# Mutating a nanobody against an HTH arsR-type domain-containing protein

The target is an HTH arsR-type domain-containing protein from Lachnospiraceae.

Target sequence: MDDKAMLNQFAACRKLLSALGDETRQMIITVLASADCKEGMRVGEITERTHLSRPAVSHHLKILLDTEVIGLRRQATMNFYYLELGGAWGELVTLVNHIEELRKICECEEE

Starting nanobody, numbered sequentially along the chain: EVQLVESGGGTVQPGGSLRLSCEVSGTGFSILLMGWDRQAPGKQRELVATITSSGRTDYADSVKGRFAISRDKDKNTVYLEMNNLKPEDTAVYYCDVTYLPSGTGDERHSWGQGTQVTVSS

Computed backbone of the complex, before any changes:
Amino acid sequence: MDDKAMLNQFAACRKLLSALGDETRQMIITVLASADCKEGMRVGEITERTHLSRPAVSHHLKILLDTEVIGLRRQATMNFYYLELGGAWGELVTLVNHIEELRKICECEEE
Amino acid sequence: EVQLVESGGGTVQPGGSLRLSCEVSGTGFSILLMGWDRQAPGKQRELVATITSSGRTDYADSVKGRFAISRDKDKNTVYLEMNNLKPEDTAVYYCDVTYLPSGTGDERHSWGQGTQVTVSS
Repeated sequence: MDDKAMLNQFAACRKLLSALGDETRQMIITVLASADCKEGMRVGEITERTHLSRPAVSHHLKILLDTEVIGLRRQATMNFYYLELGGAWGELVTLVNHIEELRKICECEEE
Repeated sequence: EVQLVESGGGTVQPGGSLRLSCEVSGTGFSILLMGWDRQAPGKQRELVATITSSGRTDYADSVKGRFAISRDKDKNTVYLEMNNLKPEDTAVYYCDVTYLPSGTGDERHSWGQGTQVTVSS
């Protein structure tokens, strides 16, 4: 693989990596992952399950939305937040596999 | 306080096109979702299209492929390009915004006054 490929893989993951680097956002992602991921969850239920304050939940939901880690769907007057499982997560798997291949090369040299 | 100003409505022939715009102004909030609803006489208001703060779009089945929602991130302006208009599209179109006031966890909704779109020959 060339240098541009790995740099592009990092760039494709940048928003996801930024979003995942916070403990509170990790908790929210975990709660959303445990629900029916197609239906999503309203802010009140997320607040209840995470035991965080509603302002804290809403603040972090905004960050997750802006980084495309989650989506938002309106149904009548209700807002449902859901994990966006396309795109960026696949790019992260690609990056991790690339790093794993590099790690295997380095381990062979040490033996 | 959030204020919304719609423009671009009017009368067109079937098959015609219109471009609606809505400027969202005010301070002390973050925008989560912008969109367009419509209400025809004697009918319930229906969701037409939405766009998230990150640019992800969603459409009602009745307008998919004919309407396109977009936003100008620098101006908090949302657009609805309506193509191949049909008499069934005749309605008052409302800009809507879902937003989060600073320092609260309470999601809020606001609608504009609406702009009339009429499709008739």

All structures and binding outcomes here are computed predictions, not experimental measurements.

## Trial 1: I31N, G105E and E107S

In the starting binder, Ile31 of CDR1 grazes target Lys62. In CDR3, the Gly105 backbone hydrogen-bonds to target Arg54 and Ser58, while Glu107 rests against target Val43 and hydrogen-bonds to Asn79 and Tyr81. Compared with the start, I31N, G105E and E107S together produce far looser predicted binding. No reliable pose emerges, and the loss cannot be assigned to one mutation. The start remains the working design.

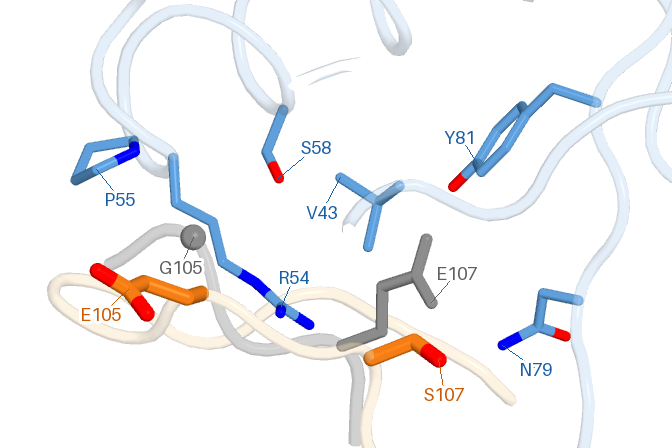
G105E and E107S overlaid on the earlier pose near target Arg54, Ser58, Asn79 and Tyr81, with old side chains gray, new ones orange and target residues blue. Throughout, dashed lines are the polar contacts of just the one model drawn; some don't hold up in repeat predictions, and the text doesn't count them.

## Trial 2: G105D

G105D puts an acid where the binder's backbone bonds to the target's helical Arg54 and Ser58. The binder bearing it is predicted to engage the target less tightly than the working design does. Asp105 only brushes Ser58, and the lost hydrogen bonds probably outweigh a new contact between binder Leu33 and target Leu72.

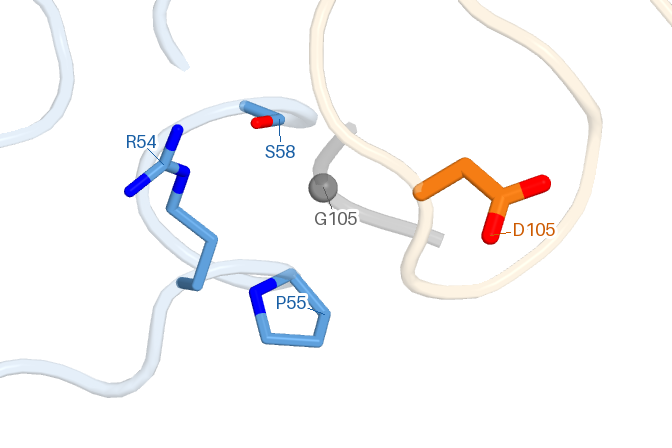
G105D beside target Arg54, Pro55 and Ser58.

## Trial 3: S30Q

S30Q lengthens a polar CDR1 residue that lies against target Lys62. Our model estimates that it leaves binding essentially unchanged. Gln30 meets the same lysine, apparently adding nothing, and is not kept.

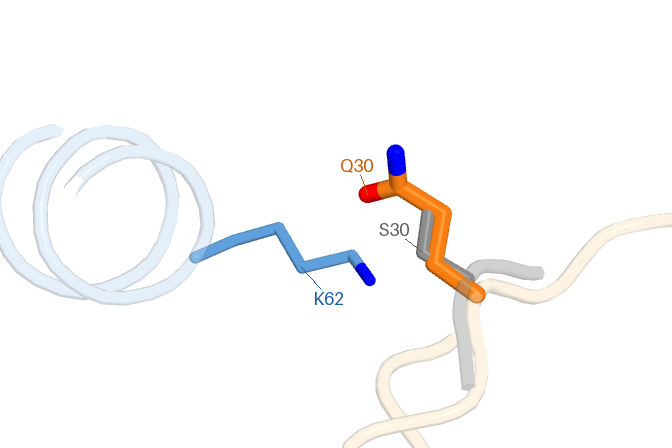
S30Q beside target Lys62.

## Trial 4: S30W

S30W replaces the same serine beside target Lys62 with a large aromatic residue. Compared with the working design, it produces looser predicted binding. Trp30 still touches Lys62, and binder Leu33 gains contact with target Leu72, so the contacts do not explain the decline.

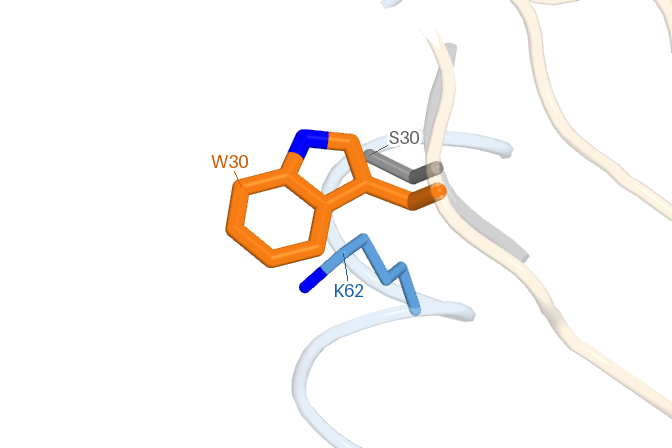
S30W beside target Lys62.

## Trial 5: D96E, L100F and E107S

These CDR3 mutations alter Asp96, which forms a salt bridge with target Arg74; Leu100, which leans on target Ser58; and Glu107, which meets target Val43, Asn79 and Tyr81. The resulting binder is expected to engage the target far less tightly than the working design does. It cannot be placed with confidence. Serine may be too short to reproduce the hydrogen bonds of Glu107, although that effect is not isolated.

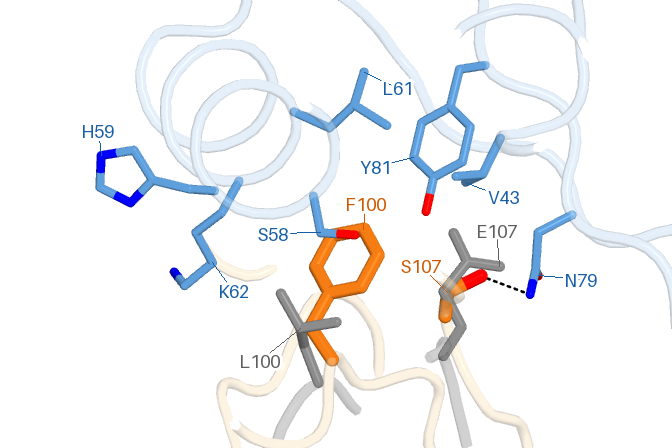
E107S and L100F near target Val43, Ser58, Asn79 and Tyr81.

## Trial 6: T98V

T98V exchanges a hydroxyl for a methyl group at a CDR3 position in light contact with target Arg74 and Asn79. Our model estimates that it boosts binding, and it enters the working design. Val98 touches the same strand residues just as lightly, so the contacts offer no explanation. Possibly a nonpolar group is easier to shield from water here.

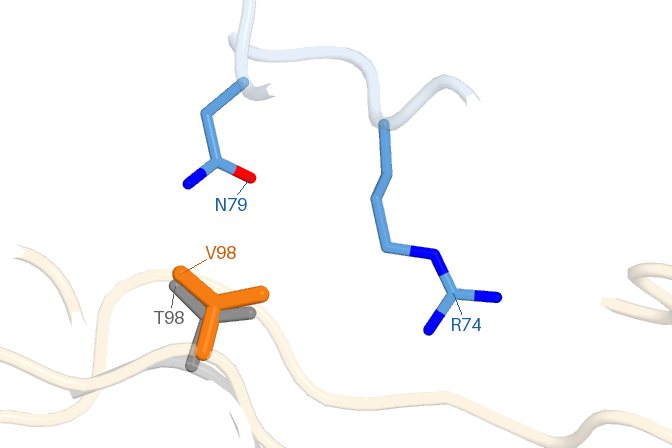
T98V beside target Arg74 and Asn79.

## Trial 7: R108F

R108F removes a charge from a CDR3 position with no persistent target contact. Compared with the working design, it produces roughly equivalent predicted binding. Phe108 also finds no partner, which may explain the indifference, although binder Thr52 now meets target Leu65. Arg108 stays.

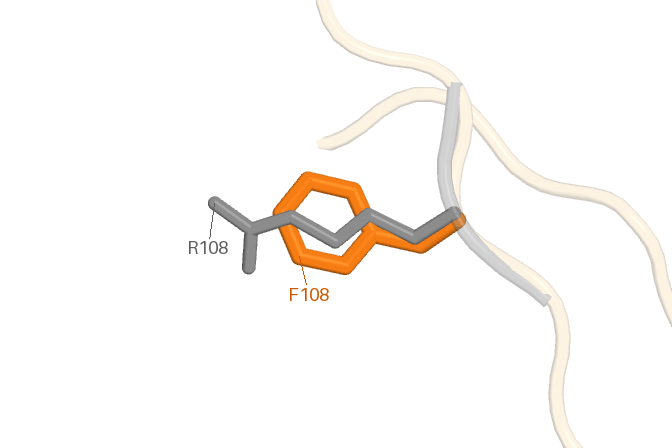
R108F, with no target residue near enough to draw.

## Trial 8: L32I, S53T and D106Y

Leu32 in CDR1 sits against target Lys62 and Leu65, Ser53 in CDR2 hydrogen-bonds to target Asp66, and Asp106 in CDR3 pairs with target Arg54. The binder bearing L32I, S53T and D106Y is predicted to engage the target far less tightly than the working design does. Its pose is uncertain. Tyrosine cannot preserve the salt bridge, but any of the mutations could contribute.

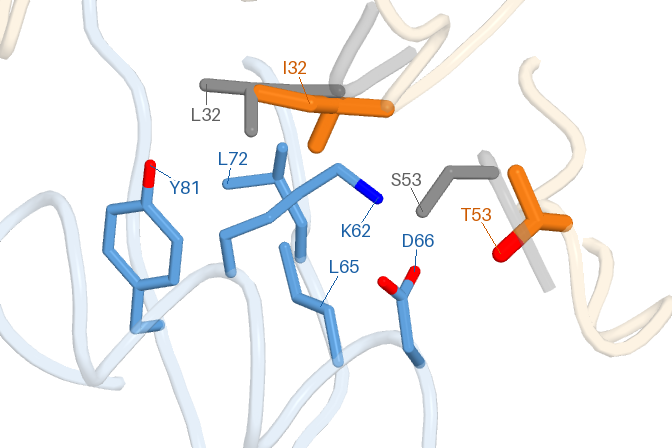
L32I and S53T near target Lys62, Leu65 and Asp66.

## Trial 9: L32I

L32I alone moves the branch point of the binder side chain that touches target Lys62 and Leu65. Our model estimates that it diminishes binding. Ile32 keeps Lys62 but trades Leu65 for target Leu72, while binder Leu33 reaches target Arg74. Since both isomers are hydrophobic, leucine's shape probably fits this helix better.

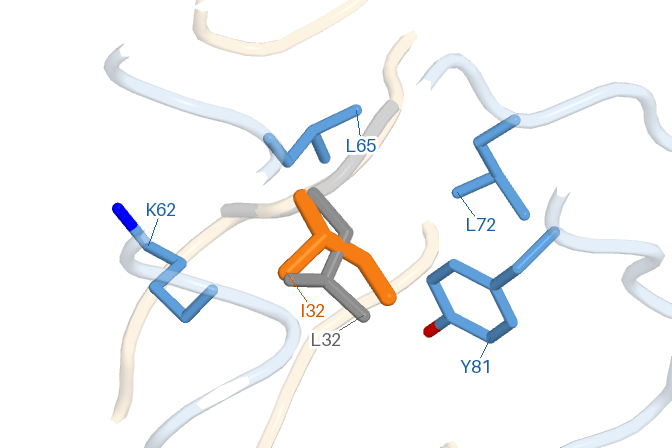
L32I among target Lys62, Leu65, Leu72 and Tyr81.

## Trial 10: E107R

E107R reverses the charge of the CDR3 residue that contacts target Val43 and hydrogen-bonds to Asn79 and Tyr81. Compared with the working design, it produces far looser predicted binding. No dependable pose results. The site probably needs a hydrogen-bond acceptor, whereas arginine's longer side chain is a donor.

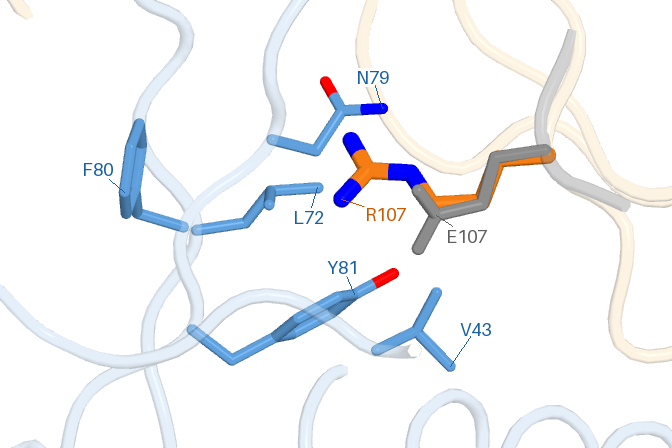
E107R overlaid on the earlier pose near target Val43, Asn79 and Tyr81.

## Trial 11: G105T

G105T adds a branched side chain where the CDR3 backbone bonds to target Arg54 and Ser58. This binder is predicted to engage the target far less tightly than the working design does. Thr105 keeps the Ser58 bond and presses against target Arg54 and Pro55, but the Arg54 bond disappears and binder Glu107 leaves target Val43. Branching so near the backbone may distort the loop.

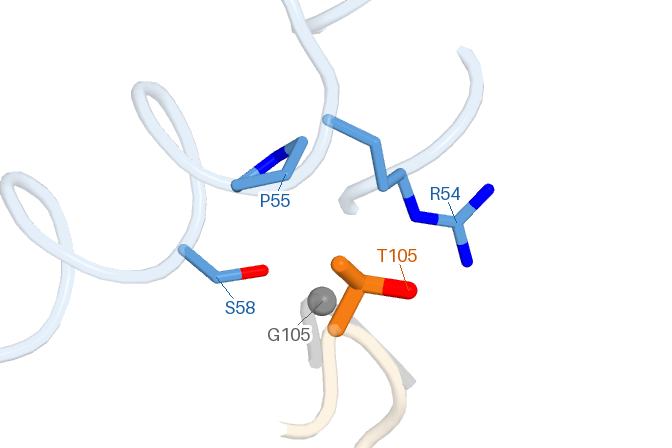
G105T beside target Arg54, Pro55 and Ser58.

## Trial 12: I31A, L32W and G105A

Binder Ile31 skims target Lys62, Leu32 contacts target Lys62 and Leu65, and Gly105 bonds to target Arg54 and Ser58. Our model estimates that I31A, L32W and G105A together greatly diminish binding. No convincing pose is found. Tryptophan might overfill the leucine's site, but its share of the loss is unknown.

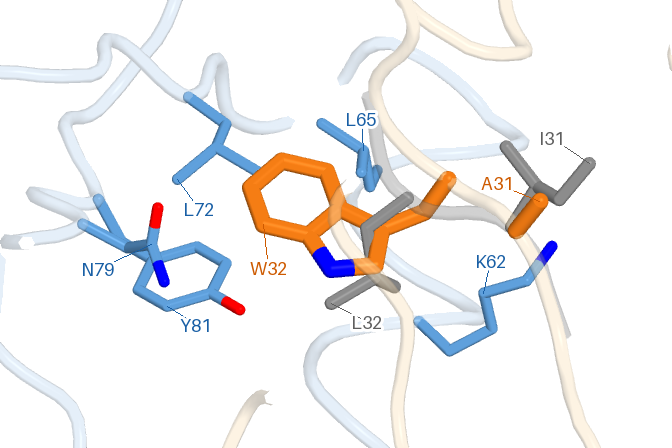
L32W and I31A overlaid on the earlier pose near target Lys62, Leu65 and Leu72.

## Trial 13: S54G

S54G removes a CDR2 side chain that, in the working design, lies against target Asp66 and Glu68. It produces tighter predicted binding and is carried forward alongside T98V. Gly54 makes only glancing contact with target Leu65, Asp66 and Glu68. Glycine may relieve crowding or allow an easier turn where the target's helix gives way to a loop.

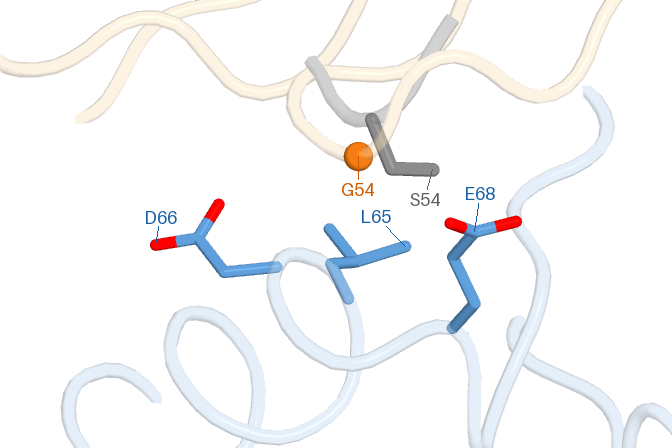
S54G beside target Leu65, Asp66 and Glu68.

## Trial 14: L33P, G54D and D106T

Leu33 of CDR1 now rests on target Leu72, binder Gly54 lies near target Asp66 and Glu68, and binder Asp106 pairs with target Arg54. The binder bearing L33P, G54D and D106T is expected to engage the target far less tightly than the working design does. Its placement is unresolved. Backbone strain from proline, repulsion between acids and a lost salt bridge are all plausible causes.

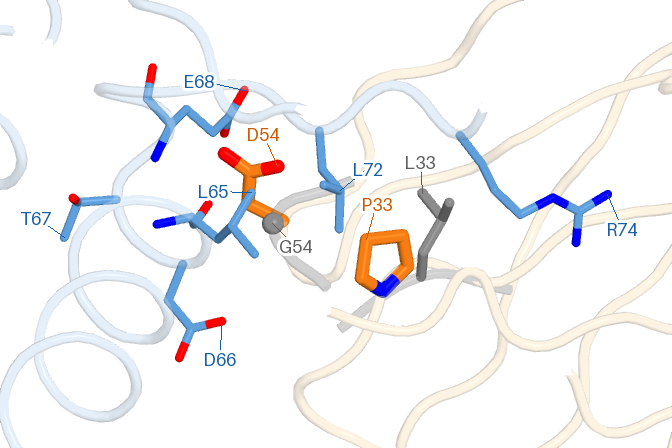
L33P and G54D overlaid on the earlier pose near target Asp66, Glu68 and Leu72.

## Trial 15: M34L

M34L changes a CDR1 residue that makes no lasting contact with the target. Our model estimates that binding stays about the same. Leu34 likewise remains out of contact, probably explaining the result, and Met34 is retained.

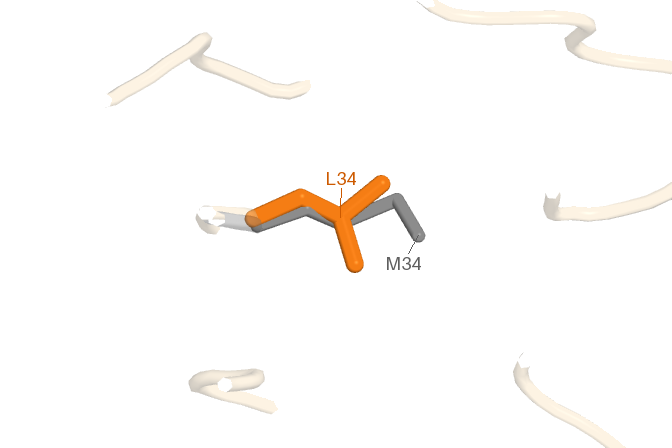
M34L, with no target residue near enough to draw.

## Trial 16: L33M

L33M places a more flexible side chain at the binder position touching target Leu72. Compared with the working design, it produces about equivalent predicted binding. Met33 spans target Leu72 and Arg74, but the added contact appears to be worth little, and the mutation is not adopted in this trial.

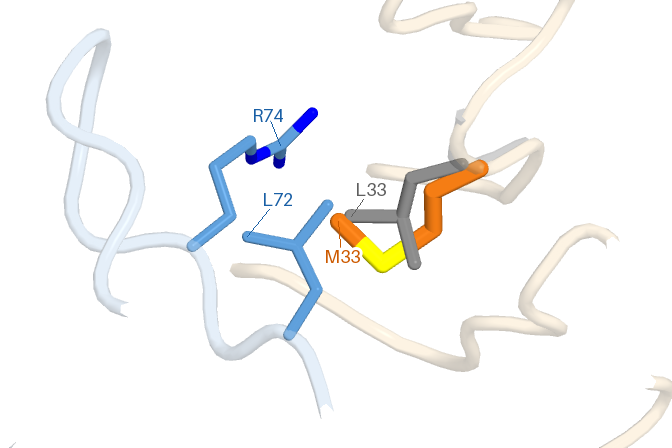
L33M beside target Leu72 and Arg74.

## Trial 17: L33M, P101I and H109N

L33M, at the contact with target Leu72, is now combined with P101I and H109N in CDR3. Pro101 has no stable target partner, while His109 lies against target Arg74. This binder is predicted to engage the target more tightly than the working design does, and replaces it.

Met33 again spans Leu72 and Arg74, Ile101 finds no partner, and Asn109 touches target Thr77 and hydrogen-bonds to Asn79. Elsewhere in the binder, Leu32 gains target Leu72 and Tyr81, Trp111 gains target Thr77, and Glu107 no longer nestles against Tyr81 but keeps its hydrogen bond. Asparagine's compact amide may suit Asn79 and the adjacent loop, but neither CDR3 mutation is tested alone, so the credit belongs to the combination.

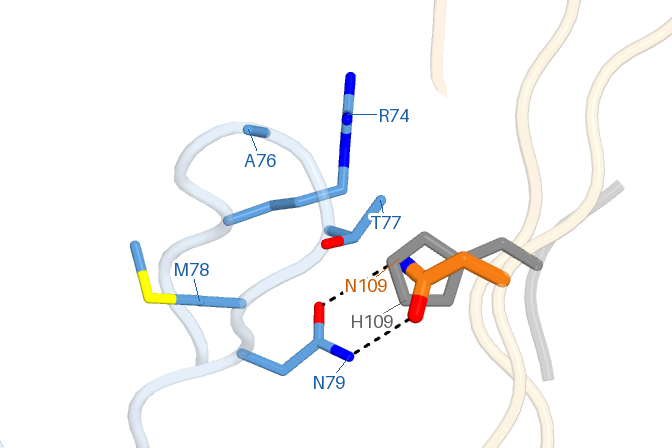
H109N near target Arg74, Thr77 and Asn79.

## Trial 18: G105Q

G105Q adds a long, neutral side chain to the CDR3 glycine, whose backbone now bonds only to target Ser58. Our model estimates that binding is essentially unchanged, and Gly105 stays. Gln105 touches target Pro55, and its backbone, like that of binder Thr104, bonds to target Arg54. Binder Arg56 gains a hydrogen bond to target Tyr82, and binder Asp96 settles against target Arg74. These gains may offset the lost Ser58 bond and the withdrawal of binder Leu32 from target Leu72 and Tyr81, and of binder Glu107 from target Val43.

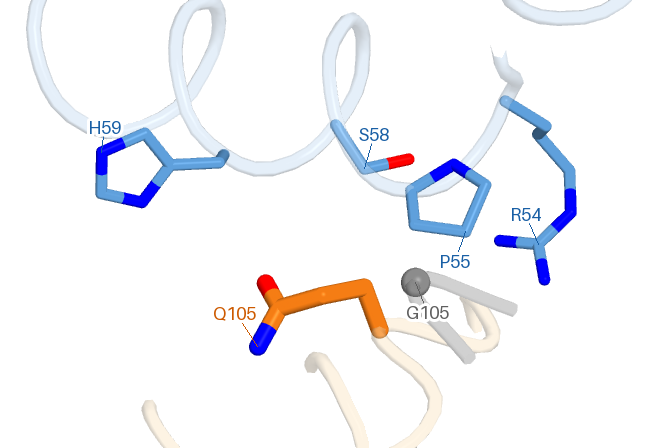
G105Q beside target Arg54, Pro55, Ser58 and His59.

## The final design and what the target favors

The best design comes from trial 17 and carries L33M, S54G, T98V, P101I and H109N. It is predicted to bind far more tightly than the start, with a confidently modelled interface.

Final sequence: EVQLVESGGGTVQPGGSLRLSCEVSGTGFSILMMGWDRQAPGKQRELVATITSGGRTDYADSVKGRFAISRDKDKNTVYLEMNNLKPEDTAVYYCDVVYLISGTGDERNSWGQGTQVTVSS

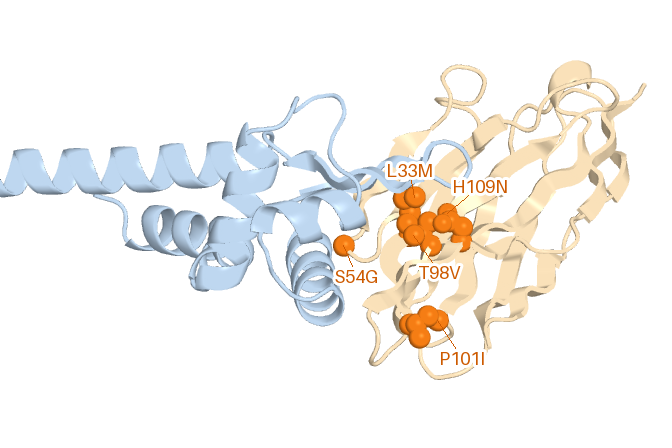
The final complex, with the target pale blue, the binder pale orange and side chains that differ from the start as orange spheres.

The predictions favor hydrophobic CDR1 side chains across the target's helix and strands: leucine at binder position 32 against target Lys62, Leu65, Leu72 and Tyr81, and methionine or leucine at 33 against target Leu72. Polar contacts accompany this patch. Binder Asp37 and Asp96 pair with target Arg74, binder Arg56 pairs with target Glu84, and binder Ser53 hydrogen-bonds to target Asp66, although none is tested alone. Binder Glu107, bonded to target Asn79 and Tyr81, appears especially important.

Elsewhere in the binder, the predictions favor glycine at 54 and a small nonpolar valine at 98, with Leu100 retained against target Ser58. Asn109 is favored in combination with Met33 and Ile101. Position 105 suits glycine and tolerates glutamine, at least in the final background.

They disfavor aspartate and especially threonine at binder position 105, arginine at 107, isoleucine at 32 and tryptophan at 30. Every combination that replaces binder Asp106 or Glu107 also fares far worse, so those acids are safest left in place.